# Substitutions in a minibinder against a PIN domain-containing protein

The target was a PIN domain-containing protein from Streptomycetaceae, and the sequence used may represent a single domain of it.

Target sequence: MGSSTTSFDGAVVVDSGGLYHIVNCHTREAARLNKMALSGDLRLLAPMVVFSDCSAMRMCWDAECIKEEEGATAFNTLRDFHARRGVEVIQPSTEFALAAGELYERCIARHVLGSEVLSCCHAALLAEREGLPLVSVNEARYCYVPISSADSMQVHFV

Starting minibinder, 63 residues: MKSLTLKEIAKKEVEELKKKFKVLEEGFKAVEEGKLSEEVKEKLESEYEKTSDQYDFNLAKAN

Co-folded model of the target and the binder:
């Protein structure tokens, strides 16, 4: 019984917004992916910078309304999800980080600005290199990320 | 559940940029009518150039 019967068939890359929605079950689809991740039916892969942005984004989004109890609960939910192996945090090689930085510079050249653009480039690059779909909220900026797989990379919205 | 390729997202961005062009054209008209300053015109010109670059980029990717 055990690993020889595993049926895990797929993996997806998440960006910070997608991970936030999945952890908190913000939509029906996010809740479905949450359940699949915790059951082992789906691997959620997050670049390390995406994981960090997800934590910081939560704090920024809730800063005005944060109460200690609510903030601690939301933070523990992300920590608990990771501890339950709901998400795998992927550390970049130096080469990967430099490549993501080059994508970022090309996004800036197209006047795409924002605090999350670099982590989006990390997510897009990982998704491209692994041949995996990317899970996001409503991030239109991925059309500006100049990866070579524009016709084949899928972005799923949660 | 919606999944879109980057090409399909680029097509949607083209449509959003068309809306931005319309807003910018209204801004240029307001400058011509004296409702906005010549300093604002320079900012509108800069935004138009950025919008045009983004439009061309996404149109090429969408095709």
């Amino acid at each position: 019984m055990g690993s020889s019967t595993t049926s895990f068939d797929g993996a997806v890359v998440v960006d910070s917004g997608g991970l936030y929605h999945i952890v908190n079950c913000h939509t029906r689809e996010a809740a479905r992916l949450n359940k699949m991740a915790l059951s082992g039916d789906l691997r959620l892969l997050a670049p390390m910078v995406v994981f960090s942005d997800c934590s910081a984004m939560r704090m920024c989004w809730d800063a005005e309304c944060i109460k200690e109890e609510e903030g601690a609960t939301a933070f523990n939910t992300l920590r608990d999800f990771h501890a339950r192996r709901g998400v795998e945090v992927i550390q970049p090689s130096t080469e990967f980080a430099l490549a993501a930085g080059e994508l970022y510079e090309r996004c800036i050249a197209r006047h795409v600005l924002g605090s999350e653009v670099l982590s989006c480039c990390h997510a897009a690059l990982l998704a491209e290199r692994e041949g995996l779909p990317l899970v996001s909220v409503n991030e239109a900026r991925y059309c500006y990320v100049p990866i070579s797989s524009a016709d084949s990379m899928q972005v799923h919205f949660v | 559940m919606k999944s879109l390729t980057l090409k399909e997202i680029a097509k949607k961005e083209v449509e959003e940029l068309k809306k931005k062009f319309k807003v910018l054209e209204e801004g240029f008209k307001a400058v011509e009518e004296g409702k906005l300053s010549e300093e604002v015109k320079e900012k509108l010109e800069s935004e138009y150039e950025k919008t045009s670059d983004q439009y061309d980029f996404n149109l090429a990717k969408a095709n």

The site comprised the target's Ala109 to His111, the helix and loops from Glu139 to Asp151, and a strand from Met153 to Phe157. Below, residues numbered above 100 belong to the target, and the rest to the binder unless stated otherwise.

Every structure and binding outcome here came from computation rather than experiment. Each trial modified the best design so far, termed the baseline, and only improvements were carried forward.

## Serine in place of Asp53

Asp53, in the binder's second helix, lay against the target's Arg110 and formed a salt bridge with it. Introducing serine was predicted to weaken binding. Ser53 only grazed Ala109 and Arg110, suggesting that a short, neutral side chain could not replace the charge pair.

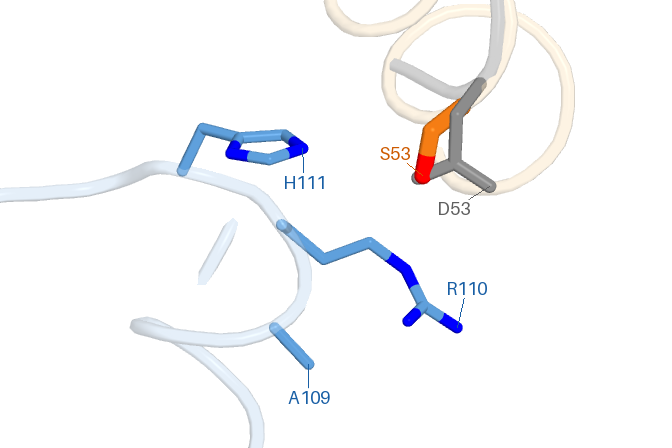
Serine (orange) in place of Asp53 (gray), with the target's Ala109, Arg110 and His111 (blue). The close-ups each come from a single predicted structure, whose polar contacts are dashed; the discussion ignores those that don't recur across predictions.

## Lysine in place of Ala10

Ala10, in the first helix, made marginal contact with Cys143. The prediction marked lysine as a heavy loss for binding. No reliable pose emerged, perhaps because a long, charged side chain could not fit so near the target.

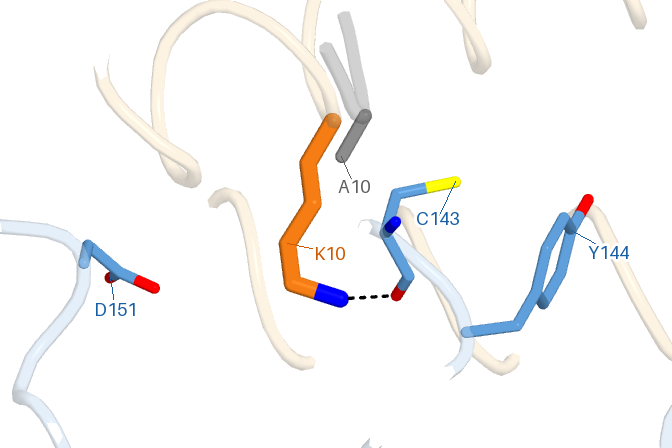
Lysine in place of Ala10, with the target's Cys143, Tyr144 and Asp151.

## Phenylalanine in place of Asn58

Asn58, in the second helix, rested against Tyr144 and hydrogen-bonded to it. The phenylalanine variant was expected to bind far worse. Its placement was uncertain, but the ring could not preserve that bond and may have crowded the tyrosine.

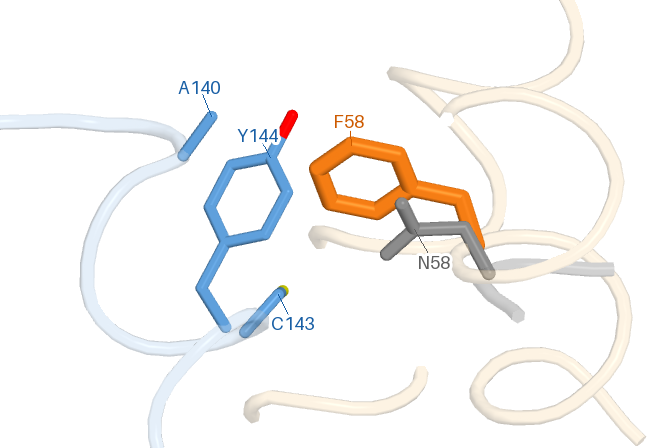
Phenylalanine in place of Asn58, with the target's Ala140, Cys143 and Tyr144.

## Asparagine in place of Met1, tyrosine in place of Ile9

The terminal Met1 touched the target's Glu29, while Ile9, in the first helix, sat among Ala140, Cys143, Val155 and Phe157. Together, the substitutions pushed predicted binding downward. No dependable pose resulted. Tyrosine may have been too bulky, although its effect was not isolated.

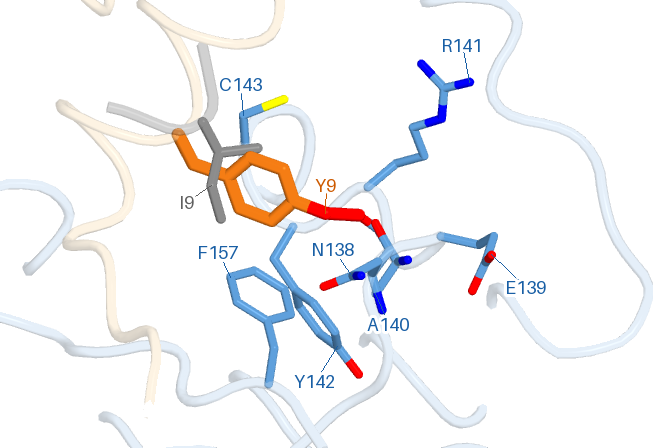
Tyrosine in place of Ile9, with target residues including Ala140, Cys143 and Phe157.

## Threonine in place of Ser3

Ser3, in the binder's short strand, touched and hydrogen-bonded to His156. Against the baseline, threonine was predicted to give a better binder, and it was retained. Thr3 kept both interactions and also reached Gln154, although Asp53 lost its packing against Arg110. The added methyl group and threonine's preference for strands plausibly helped.

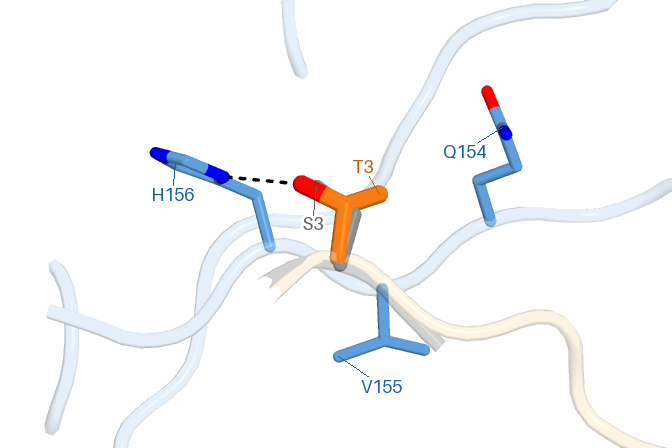
Threonine in place of Ser3, with the target's Gln154, Val155 and His156.

## Arginine in place of Lys61

Lys61, late in the second helix, hydrogen-bonded to the Cys143 backbone and lay against Cys143 and Ala150. Given arginine, the variant was expected to fall short of the baseline in binding. Arg61 added backbone bonds to Tyr142, Val145 and Ile147, and Asp53 regained its packing against Arg110. However, Ile9 lost Ala140 and Asp53 lost His111, which may have offset the gains.

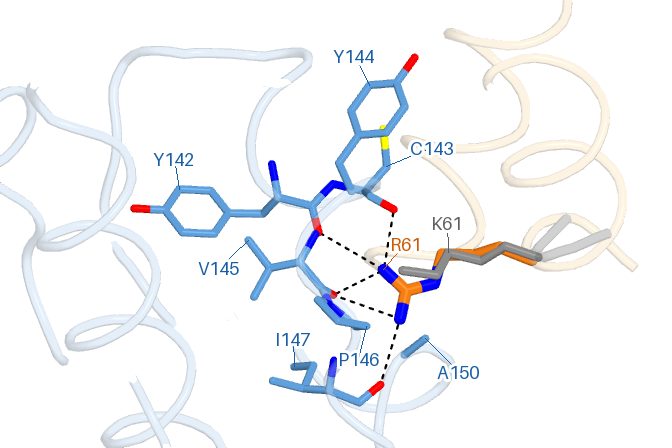
Arginine in place of Lys61, with the target's Tyr142 to Ile147 and Ala150.

## Proline in place of Lys12

Lys12, in the first helix, only brushed Glu139. Introducing proline was predicted to make binding far weaker. The complex could not be modelled with confidence, probably because proline, lacking an amide hydrogen, disrupted the helix.

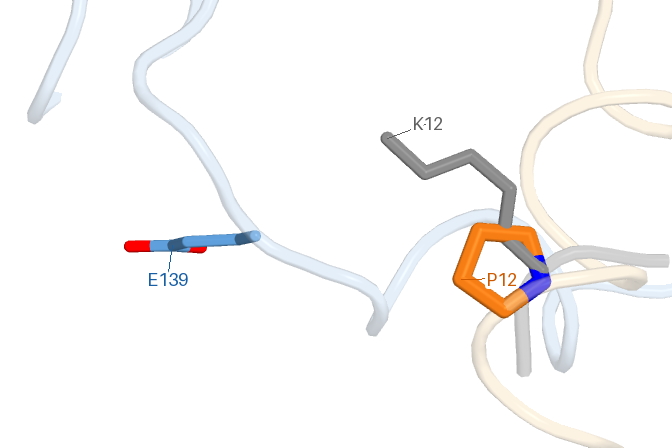
Proline in place of Lys12, with the target's Glu139.

## Aspartate in place of Glu13

Glu13, in the first helix, lay across Cys143 and Tyr144 and hydrogen-bonded to the latter. Aspartate counted as a major setback for computed binding. The same contacts persisted, so they did not explain the result, though the shorter side chain may have strained their geometry.

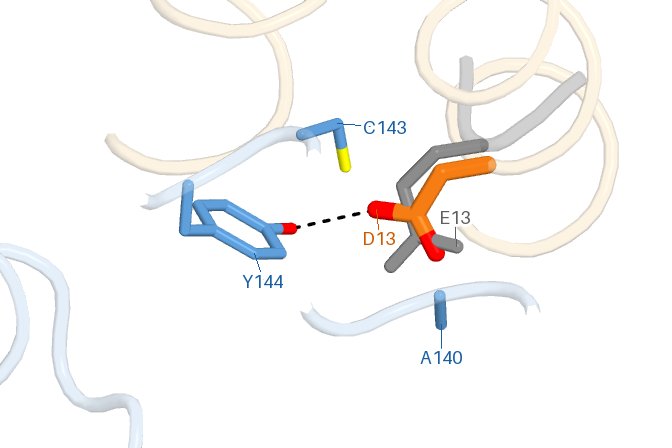
Aspartate in place of Glu13, with the target's Ala140, Cys143 and Tyr144.

## Valine in place of Met1, histidine in place of Thr3

Met1 touched the target's Glu29, and Thr3 engaged Gln154 and His156. The double variant was modelled as binding far worse. It had no well-defined pose. Histidine may have disturbed the pairing of binder and target strands, but valine could also have contributed.

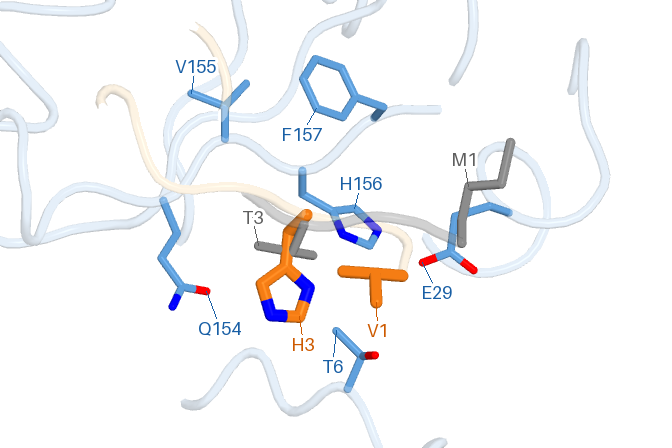
Valine in place of Met1 and histidine in place of Thr3, with the target's Glu29 and Gln154 to Phe157.

## Isoleucine in place of Leu6, leucine in place of Ile9

Leu6, opening the first helix, nestled among Tyr142, Ile147, Ala150 and Met153, while Ile9 contacted Ala140, Cys143, Val155 and Phe157. The pair moved predicted binding upward and entered the baseline.

Ile6 preserved the packing and the backbone bonds to Ala150 and Met153, whereas Leu9 kept only Val155 and Phe157. Elsewhere, Lys12 gained a salt bridge to Glu139, and Leu4 lost contact with Phe157. Altered branching may have seated the helix better, though neither substitution could be credited alone.

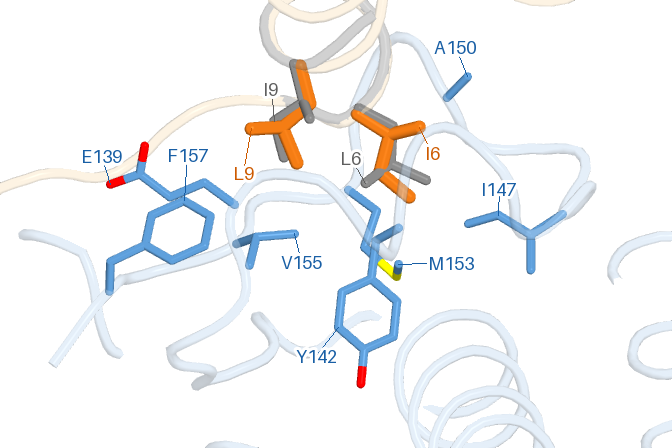
Isoleucine in place of Leu6 and leucine in place of Ile9, with target residues including Tyr142, Ile147, Val155 and Phe157.

## Glutamine in place of Asp53, isoleucine in place of Gln54

Asp53 paired with Arg110 and touched His111, while its neighbour Gln54 bonded to the Arg110 backbone and leaned on Tyr144. Relative to the baseline, the substitutions were predicted to leave a much poorer binder. Gln53 made no stable contact and Ile54 kept only Tyr144. Asn58 also lost its hydrogen bond, and Met1 left the target's Glu29. Removing both polar links to Arg110 was the likely cause.

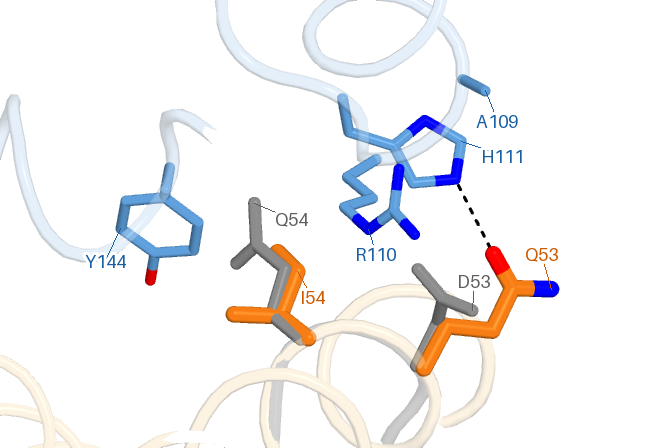
Glutamine in place of Asp53 and isoleucine in place of Gln54, with the target's Arg110, His111 and Tyr144.

## Tryptophan in place of Phe57

Phe57, in the second helix, lay against Arg110 and Tyr144. Given tryptophan, the variant was expected roughly to equal the baseline in binding, so phenylalanine stayed. Trp57 kept both contacts, reached Pro146 and hydrogen-bonded to the Cys143 backbone. There was apparently room for the larger ring, but little benefit from it.

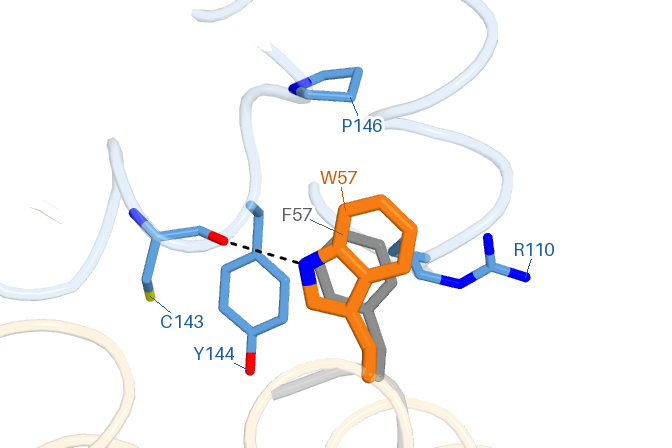
Tryptophan in place of Phe57, with the target's Arg110, Cys143, Tyr144 and Pro146.

## Isoleucine in place of Leu9, glycine in place of Asp53

Leu9 touched Val155 and Phe157, and Asp53 engaged Arg110 and His111. Making both substitutions was predicted to weaken binding greatly. Ile9 recovered Ala140 and Cys143, and Leu4 regained Phe157, but Gly53 had no lasting contact, Lys12 lost its salt bridge and Met1 left the target's Glu29. The missing charge pairs and glycine's low helix propensity probably outweighed the restored packing.

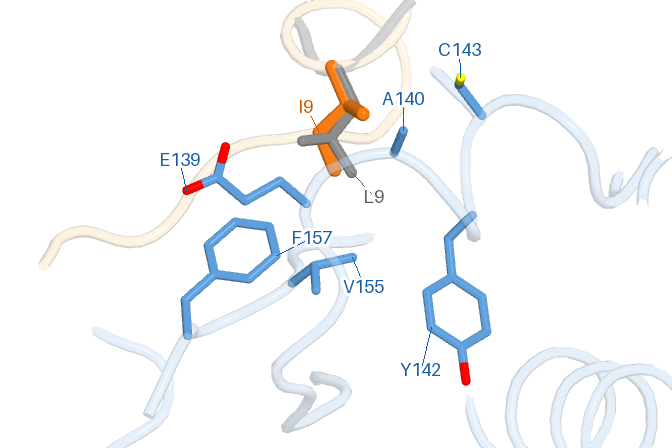
Isoleucine in place of Leu9, with target residues including Ala140, Cys143, Val155 and Phe157.

## Phenylalanine in place of Leu9, glutamate in place of Asn58

Leu9 rested on the target's strand, and Asn58 bonded to Tyr144. This combination amounted to a severe loss of predicted binding. Without a trustworthy pose, either crowding at position 9 or a longer, charged residue beside Tyr144 remained a possible explanation.

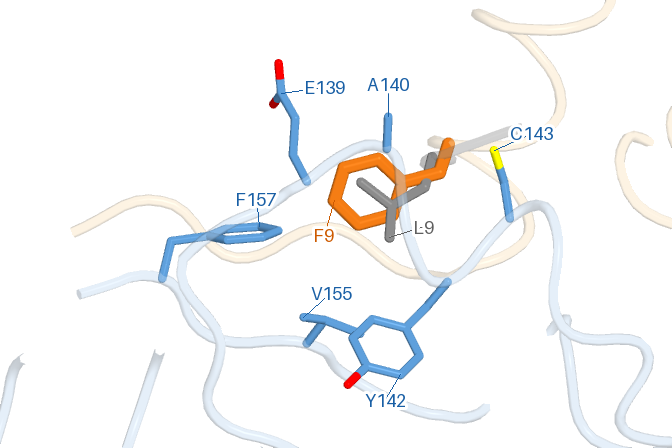
Phenylalanine in place of Leu9, with target residues including Cys143, Val155 and Phe157.

## Proline in place of Lys61

Lys61 now hydrogen-bonded to the backbone of Cys143 and Val145. The proline variant was expected to bind much less well. Pro61 made no consistent contact; it could not donate those bonds and probably distorted the helix end.

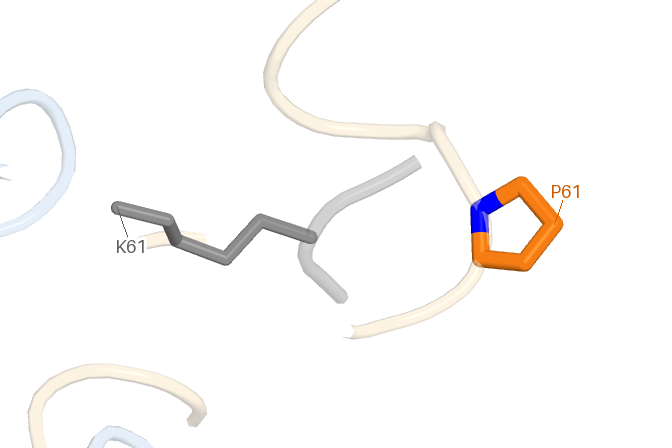
Proline in place of Lys61, with the old binder superimposed on the new pose.

## Leucine in place of Lys7, asparagine in place of Leu9

Lys7, in the first helix, formed a backbone bond with Ala150 and a salt bridge with Asp151, while Leu9 covered Val155 and Phe157. The substitutions drove computed binding sharply downward. No reliable arrangement was found, plausibly because one removed a charge pair and the other put a polar amide against a hydrophobic surface.

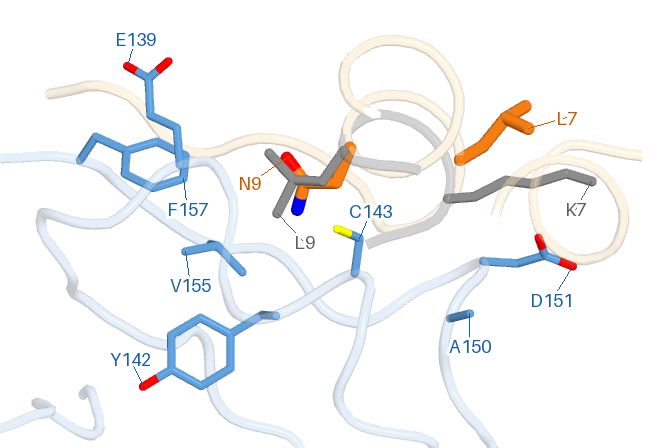
Leucine in place of Lys7 and asparagine in place of Leu9, superimposed on the earlier pose, with the target's Asp151, Val155 and Phe157.

## Glutamate in place of Lys12

Lys12 formed a salt bridge with Glu139. Against the baseline, glutamate was predicted to give a poorer binder. Glu12 found no steady partner, Ile6 lost Ile147 and Asp53 lost His111. Repulsion between the two carboxylates may have shifted the binder.

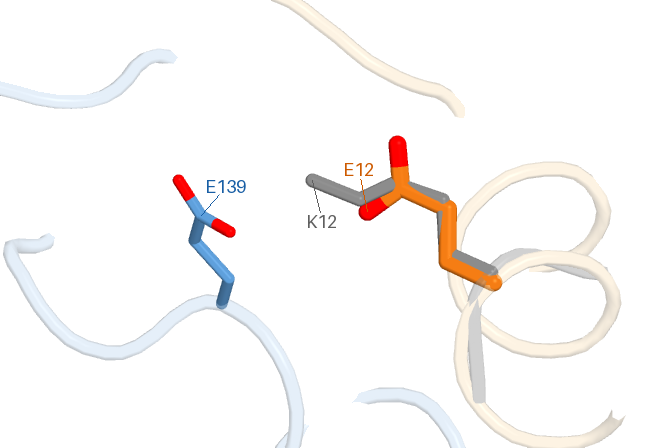
Glutamate in place of Lys12, with the target's Glu139.

## Tryptophan in place of Glu13, tyrosine in place of Lys50

Glu13 engaged Cys143 and Tyr144, while Lys50, in the second helix, touched His111. With both aromatics, the variant was expected to fall far short of the baseline in binding. Its pose was unresolved. The earlier sensitivity of position 13 pointed to tryptophan, without excluding tyrosine.

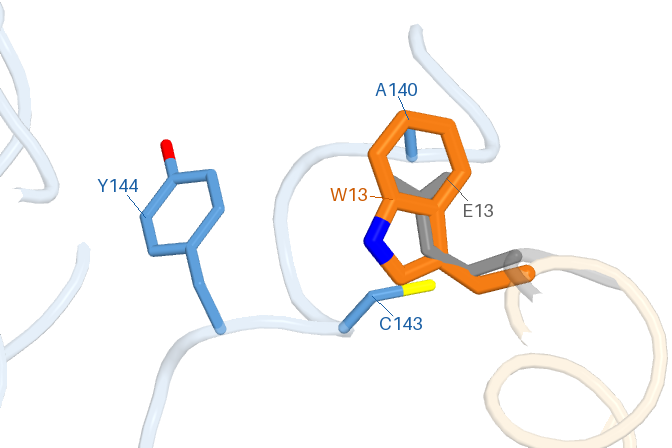
Tryptophan in place of Glu13, with the target's Ala140, Cys143 and Tyr144.

## Arginine in place of Lys61, alongside Ile6 and Leu9

Lys61 still bonded to the backbone of Cys143 and Val145. Adding arginine to this baseline was predicted to tighten binding, and it was kept. Its guanidinium group bonded to the backbone of Tyr142, Cys143, Val145 and Ile147, while Met1 left the target's Glu29. The same bonds had accompanied a poorer prediction earlier, so the intervening substitutions at positions 6 and 9 presumably let them form at less cost.

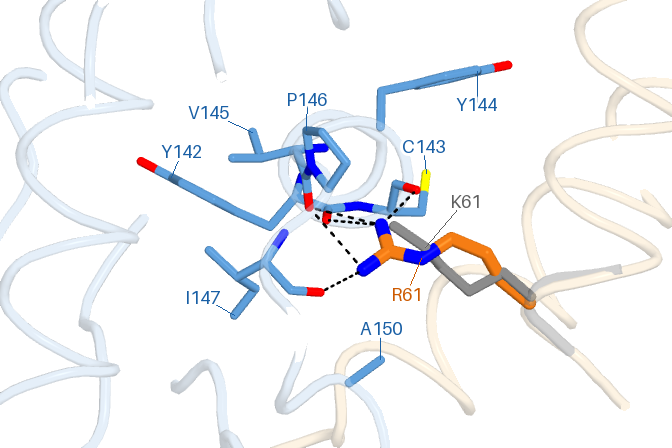
Arginine in place of Lys61, with the target's Tyr142 to Ile147 and Ala150.

## The resulting design and the preferences of the site

The best design carried threonine in place of Ser3, isoleucine in place of Leu6, leucine in place of Ile9 and arginine in place of Lys61. It was predicted to bind far better than the starting design, through a confidently modelled interface.

Final sequence: MKTLTIKELAKKEVEELKKKFKVLEEGFKAVEEGKLSEEVKEKLESEYEKTSDQYDFNLARAN

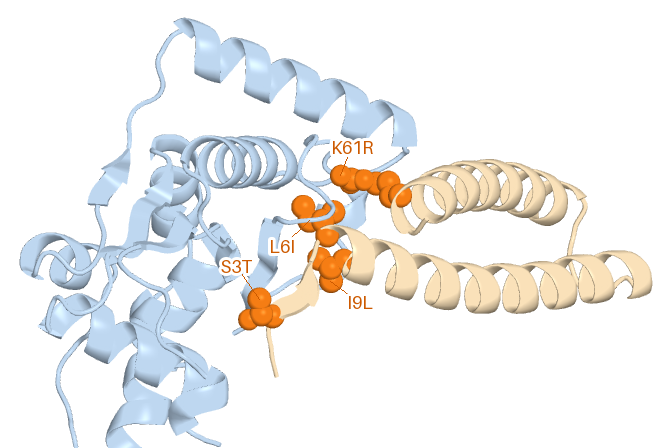
The final complex, with the target pale blue, the binder pale orange and the substituted side chains as orange spheres.

Along the target's strand and the adjoining hydrophobic surface, the predictions favored backbone pairing through binder positions 2 and 4, threonine at 3, and the aliphatic combination of Ile6 and Leu9. Around Tyr144, they favored hydrogen bonding from Glu13, Gln54 and Asn58, with an aromatic ring at 57. They also favored complementary charges, with Asp53 facing Arg110, Lys12 facing Glu139 and, less certainly, Lys7 facing Asp151. Position 61 called for a long donor to the target's backbone, with arginine preferred only once Ile6 and Leu9 were present.

The predictions disfavored proline in either helix, lysine at 10, a shortened acid at 13, phenylalanine at 58, and removal of the charge at 53 or its reversal at 12. Aromatic or polar residues at 9 also appeared best avoided, although they were tried only alongside other substitutions.